The target was an MmcQ/YjbR family DNA-binding protein.

Target sequence: MAIHKSDQFSQRIRDVIEADWSVRPDRPWPDQPRYEVFRHQLSGKWFGVMMVIAGDKIGLAGPDPAAILNLKGDPLQISFLLCQPGFRPAWHMNKKHWFTVLLDGTVGIEPIRELIRISHGLTE

Starting nanobody sequence: EVQLQASGGGLVQAGGSLRLSCAASRSISSFIVMGWYRQAPGKQRELVASISSKGKTYYPDSVKGRFAISRDNAENTVYLQMNSLKPEDTAVYYCNTVTRDMEEFWGQGTQVTVSS

Predicted complex (target, then binder):
Amino acid sequence: MAIHKSDQFSQRIRDVIEADWSVRPDRPWPDQPRYEVFRHQLSGKWFGVMMVIAGDKIGLAGPDPAAILNLKGDPLQISFLLCQPGFRPAWHMNKKHWFTVLLDGTVGIEPIRELIRISHGLTE
Amino acid sequence: EVQLQASGGGLVQAGGSLRLSCAASRSISSFIVMGWYRQAPGKQRELVASISSKGKTYYPDSVKGRFAISRDNAENTVYLQMNSLKPEDTAVYYCNTVTRDMEEFWGQGTQVTVSS
Repeated sequence: MAIHKSDQFSQRIRDVIEADWSVRPDRPWPDQPRYEVFRHQLSGKWFGVMMVIAGDKIGLAGPDPAAILNLKGDPLQISFLLCQPGFRPAWHMNKKHWFTVLLDGTVGIEPIRELIRISHGLTE
Repeated sequence: EVQLQASGGGLVQAGGSLRLSCAASRSISSFIVMGWYRQAPGKQRELVASISSKGKTYYPDSVKGRFAISRDNAENTVYLQMNSLKPEDTAVYYCNTVTRDMEEFWGQGTQVTVSS
């Protein structure tokens, strides 16, 4: 089932973040319990925001739920990523410095891991 | 630009109460969420209370029933009432907000120390 696979993929991403950066997400939005924030431990700055949103809000067909991860990136790199499958302009965040990756398996775990590493470095 | 000023920390005996205040430099009705976090030395900053623009609240189990967050839109202030305090609640407490543009702002911390 697509939703079940997406939940497993999202969990693998959480596991990678915990393994590599010792960060567990928090959920600061009571109205949006499926929005999760990954923060630097000392500064509290976000380096990733995981969400579940209606798919048509990011240009997918129909309103079925889509799991996404917002990450910070260099604007030039973002312009290249947006030409590739599985990437979208940032949902609800500054589109110049953030981008959205779909957590549906279109982009593999290891490429996403490298994008997280870049976002973590840019938000230091 | 949002500036947040946290205050109300101090030293209190276990079982006691404190009320923290977080004053904002602009109308808090424009924020999607405001929250209180705490950080003990060497630990990750943790969420202890949040309140949405619609008044919905969240508390982790470690403080649920003891802490209460509230907001006063007229005063642009968010409060954290902390009751039945325990030594484990000792930390620097930070208020924070997220704007509708998904920008996050932090206040300066206020120290809460609970003696046994």

All structures and binding outcomes described here were computed predictions, not measurements.

## Variant 1: I32R/M102L

Predicted affinity for I32R/M102L declined from that of the running best, the starting design. Binder I32 in CDR1 had rested against target W29, and M102 in CDR3 against target W29, W46, H92 and M93. The variant could not be placed reliably, leaving its contacts unknown.

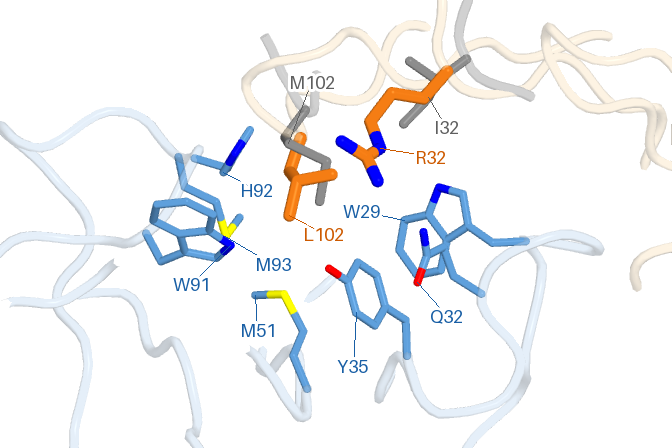
I32R/M102L near target W29, H92 and M93, with old side chains gray, new ones orange and target residues blue. In every panel, a dashed line is a polar contact in that particular model; the text follows the consensus of the predictions, so the two can differ.

## Variant 2: V33I/S50F

Modelled binding by V33I/S50F trailed that of the running best. Binder V33 in CDR1 had touched target W29, while S50 in CDR2 had met target P30 and hydrogen-bonded to the P28 backbone. Larger side chains may have crowded this loop, though no dependable pose confirmed it.

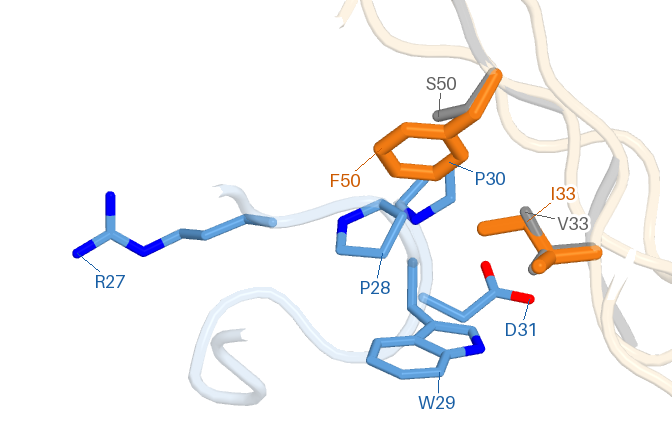
V33I/S50F laid onto the earlier pose, beside target P28, W29 and P30.

## Variant 3: Y58W/E104V

The Y58W/E104V variant was expected to bind less tightly than the running best. Binder Y58 in CDR2 had leaned on target P30, and E104 in CDR3 had formed a salt bridge with target R39 and a hydrogen bond to W46. Valine can make neither bond, but the uncertain pose left the cause unresolved.

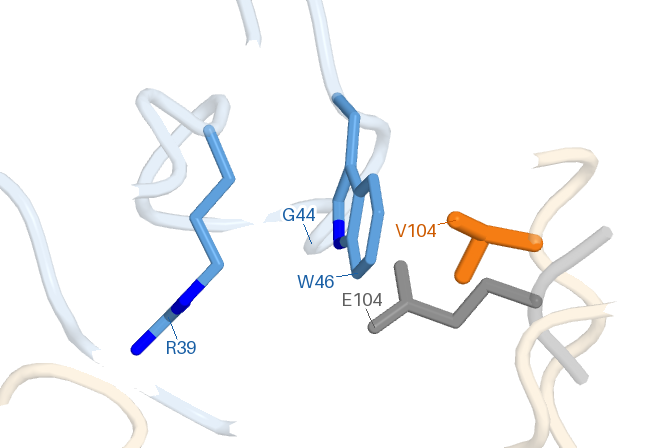
E104V with target R39, G44 and W46.

## Variant 4: S52R

With S52R, the binder ended up binding worse in the prediction. Its small CDR2 serine had hydrogen-bonded to target D31. Arginine could in principle pair with that aspartate, but no trustworthy pose emerged, and the long side chain may have fitted poorly.

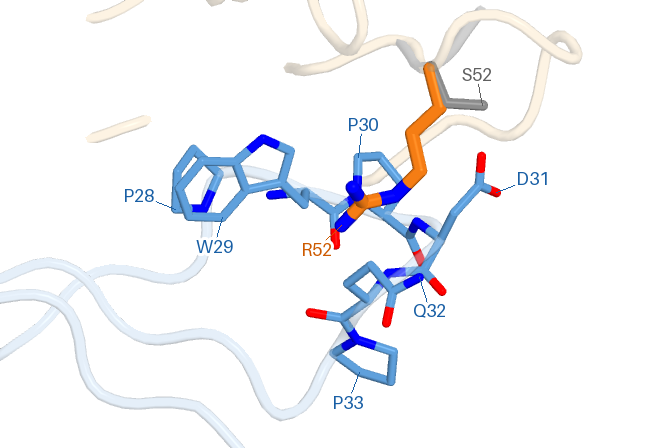
S52R superimposed on the earlier pose, near target P30 and D31.

## Variant 5: S50L/E104Q

The computed effect of S50L/E104Q was unfavorable for binding. The binder gave up the hydroxyl that had bonded to the target P28 backbone and the charge that had paired with target R39. Its placement was unreliable, and the effects could not be separated.

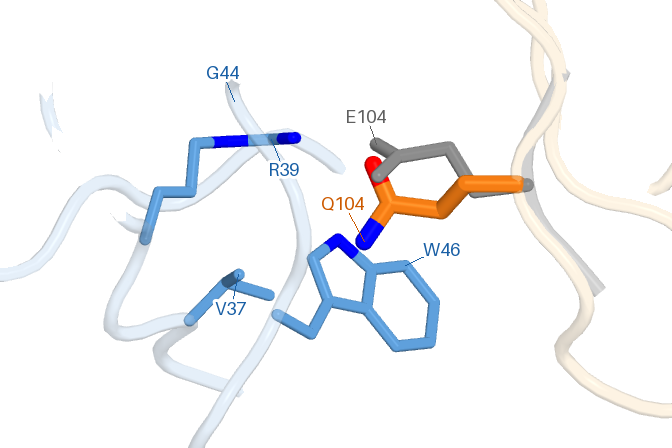
E104Q laid onto the earlier pose, beside target R39 and W46.

## Variant 6: S50V/E104V

Predicted affinity for S50V/E104V showed no real departure from the running best, which remained the starting design. The binder again lost the groups that had bonded to target P28 and R39, and again lacked a credible pose. The contacts did not explain why this pair was tolerated.

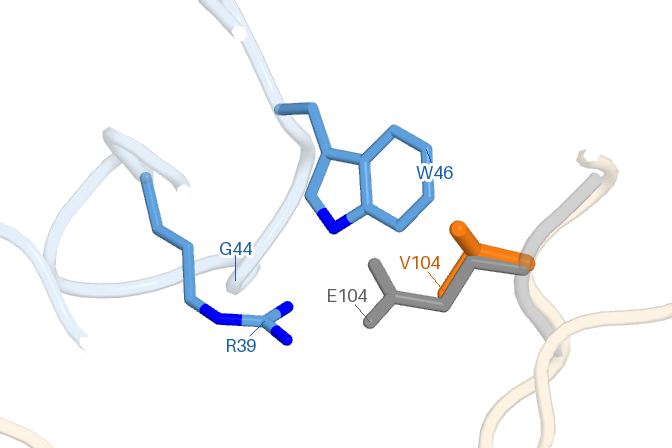
E104V superimposed on the earlier pose, with target R39, G44 and W46.

## Variant 7: I32S

Modelled binding by I32S far surpassed that of the running best. Where the CDR1 isoleucine had simply pressed against target W29, serine hydrogen-bonded to it, and neighboring binder V33 gained contact with target P28. A small polar residue probably let CDR1 settle more closely against this target loop. I32S was carried forward.

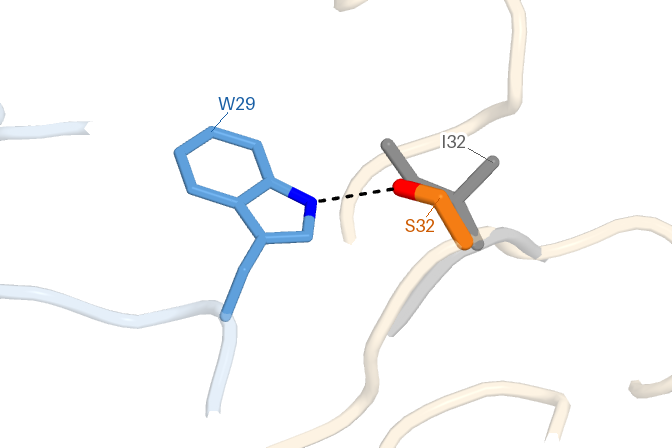
I32S beside target W29.

## Variant 8: V33T/V98I

The V33T/V98I variant was expected to bind more tightly than the running best. Binder T33, similar in shape to valine, stayed against target P28 and W29 and added a hydrogen bond to the P28 backbone, while binder S50 lost its own. In CDR3, the longer I98 kept target W29 and W46 and also reached P28. Either replacement could have helped, and both were carried forward.

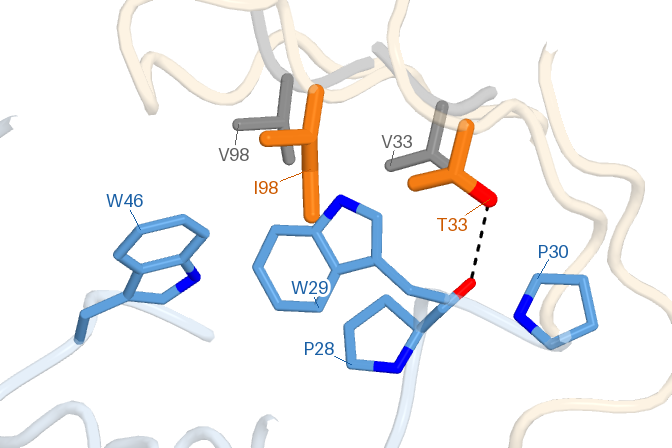
V33T/V98I with target P28, W29 and W46.

## Variant 9: S50I/T57M

With S50I/T57M, both in CDR2, the binder ended up with far worse predicted binding. I50 touched target P28 as well as P30, but binder T33 no longer packed against P28. Binder T57 had only grazed target P30, and M57 found no lasting partner. Isoleucine may have intruded on T33, although its effect was not isolated.

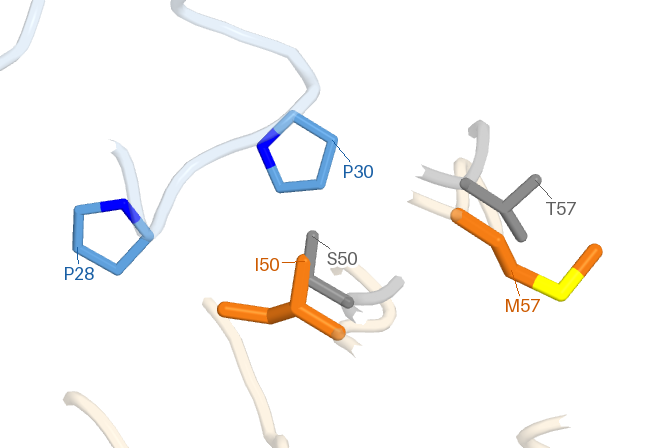
S50I/T57M near target P28 and P30.

## Variant 10: Y58R/R100H

The computed effect of Y58R/R100H was neutral for binding, and neither was kept. Binder R58 retained target P30 and reached target R27, where repulsion between like charges may have offset the added contact. In CDR3, R100 had only brushed target H92, so little was lost when H100 made no consistent contact.

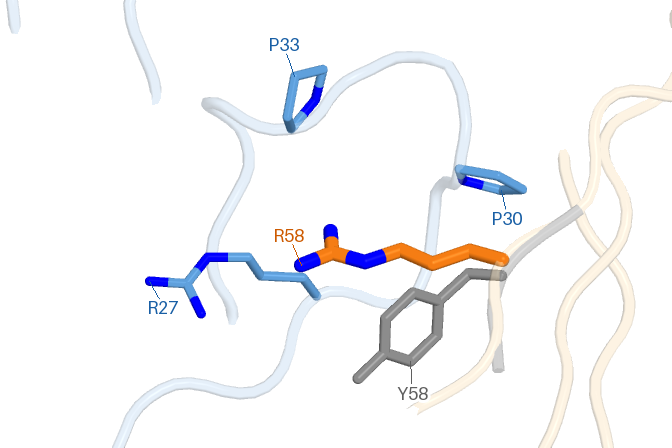
Y58R with target R27, P30 and P33.

## Variant 11: Y58D/E104D

Predicted affinity for Y58D/E104D improved over the running best. Binder D58 still met target P30. The shorter D104 kept the salt bridge to target R39 and stayed against W46, though without the hydrogen bond. In the binder framework, L47 reached target P28 and W106 hydrogen-bonded to the target G44 backbone, while binder M102 exchanged target W46 for M93.

The shorter acid may have drawn the framework closer, or D58 may have suited the positive charge of nearby target R27. Both replacements were carried forward.

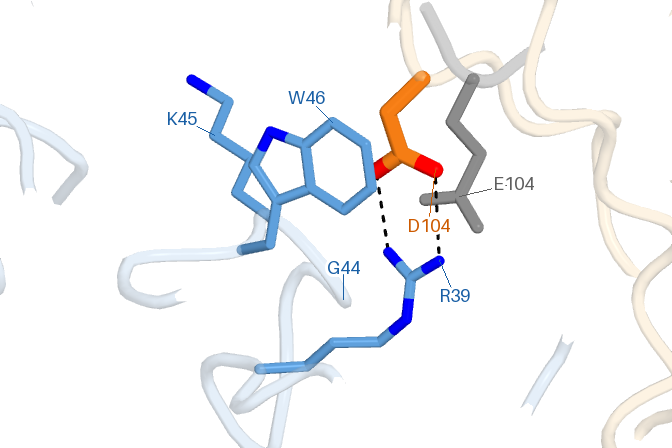
E104D beside target R39, G44 and W46.

## Variant 12: K56M/M102R

Modelled binding by K56M/M102R fell behind that of the running best. M56 in CDR2 still lay against target P30 and D31, but lacked lysine's complementary charge. Binder R102 kept methionine's partners, added target W46 and hydrogen-bonded to target H92. Losses elsewhere perhaps outweighed this: the binder S52 bond to target D31, and the packing of binder Y37 and L47 against target R39 and P28, respectively.

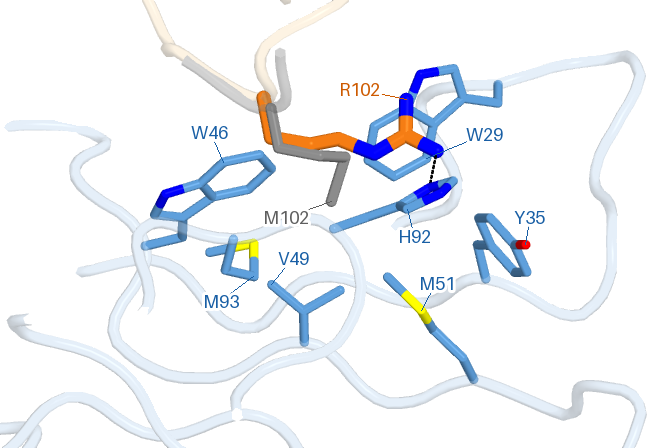
M102R among target W29, W46, H92 and M93.

## Variant 13: T33V/D104E

The T33V/D104E variant, restoring two starting residues, was expected to bind less tightly than the running best. Binder V33 kept target W29 but lost P28. Binder E104 recovered its hydrogen bond to target W46, yet framework Q39, L47 and W106 lost interactions with target Q41, P28 and G44, respectively. This supported retaining T33 and D104 without showing which mattered more.

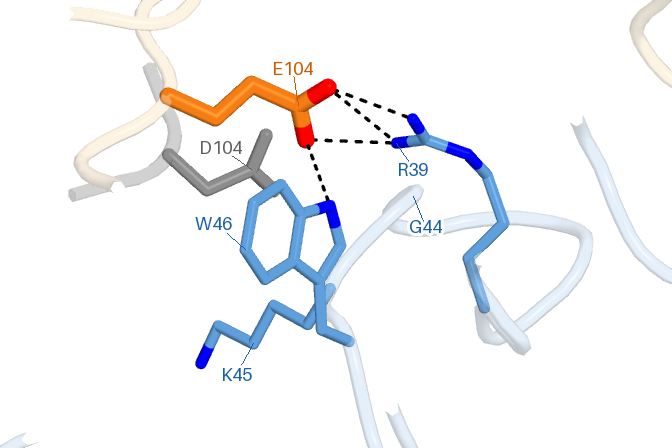
D104E with target R39, G44 and W46.

## Variant 14: N96Y/I98M

With N96Y/I98M, both in CDR3, the binder ended up binding far worse in the model. N96 had scarcely reached target R39, whereas Y96 hydrogen-bonded to it and pressed against both it and target P28. Meanwhile, binder M98 and L47 lost P28, and binder W106 lost its bond to target G44. The bulky tyrosine may have displaced more useful contacts, though methionine could also have contributed.

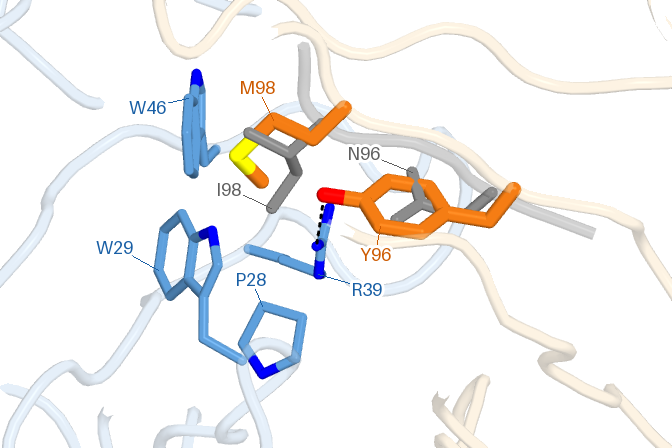
N96Y/I98M among target P28, W29, R39 and W46.

## Variant 15: S52T/D101E

The computed effect of S52T/D101E on binding was neutral, so the running best stood. Binder T52 lay against target P30 and D31 without serine's hydrogen bond, suggesting that this bond was dispensable. E101 in CDR3, like the aspartate before it, only skimmed target H92.

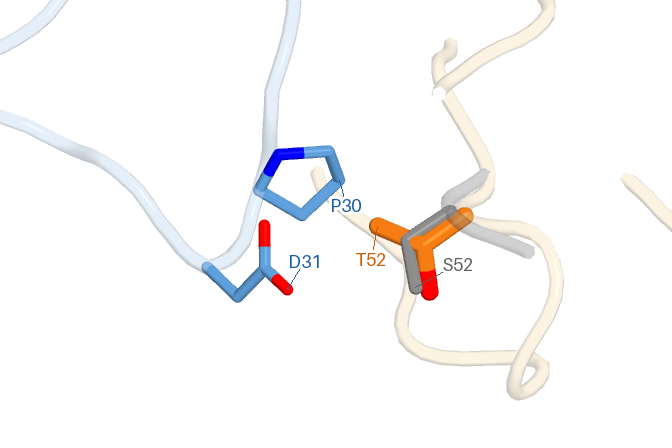
S52T beside target P30 and D31.

## Variant 16: T33L/S50V

Predicted affinity for T33L/S50V declined sharply from the running best. Leucine removed the binder hydroxyl that had bonded to the target P28 backbone, and valine added bulk beside target P30. Lost bonding and crowding were plausible causes, but the variant could not be positioned with confidence.

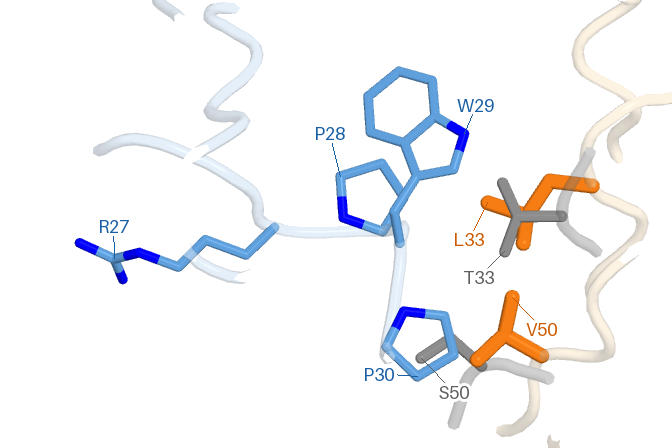
T33L/S50V near target P28, W29 and P30.

## The resulting design

The overall best was variant 11, carrying I32S/V33T/Y58D/V98I/E104D. It was predicted to bind far better than the starting design, with a confidently modelled interface.

Final sequence: EVQLQASGGGLVQAGGSLRLSCAASRSISSFSTMGWYRQAPGKQRELVASISSKGKTDYPDSVKGRFAISRDNAENTVYLQMNSLKPEDTAVYYCNTITRDMEDFWGQGTQVTVSS

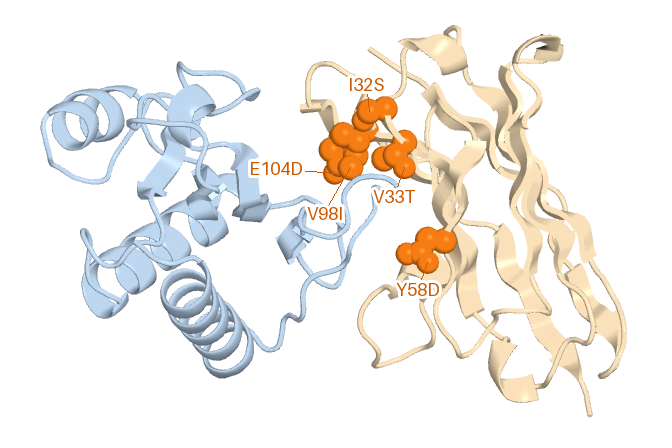
The whole final complex, with the target pale blue, the binder pale orange and side chains that differ from the start as orange spheres.

## What this target wants from a binder

Along the target loop from P28 to D31, the predictions favored small polar binder residues. S32, hydrogen-bonded to target W29, gave the only gain traced to a single replacement. Binder T33, bonded to the target P28 backbone, was favored together with hydrophobic I98, which spanned target P28, W29 and W46. In CDR2, the preferred set around target P30 and D31 was S50, serine or threonine at 52, K56 and D58.

At target R39, the predictions favored a short acid, binder D104, though it was never tested alone. Binder M102 supplied flexible hydrophobic contact with target W29, H92 and M93. The unvaried framework also carried the interface: Y37 bonded to target D26 and R39, L47 lay against target P28, and Q39, Q44, R45 and W106 bonded to the target backbone.

The predictions disfavored arginine at binder position 52 and, within paired replacements, generally disfavored larger hydrophobic residues at 33 and 50, as well as N96Y/I98M. Extra local contacts did not improve predicted binding when packing around target P28 was lost.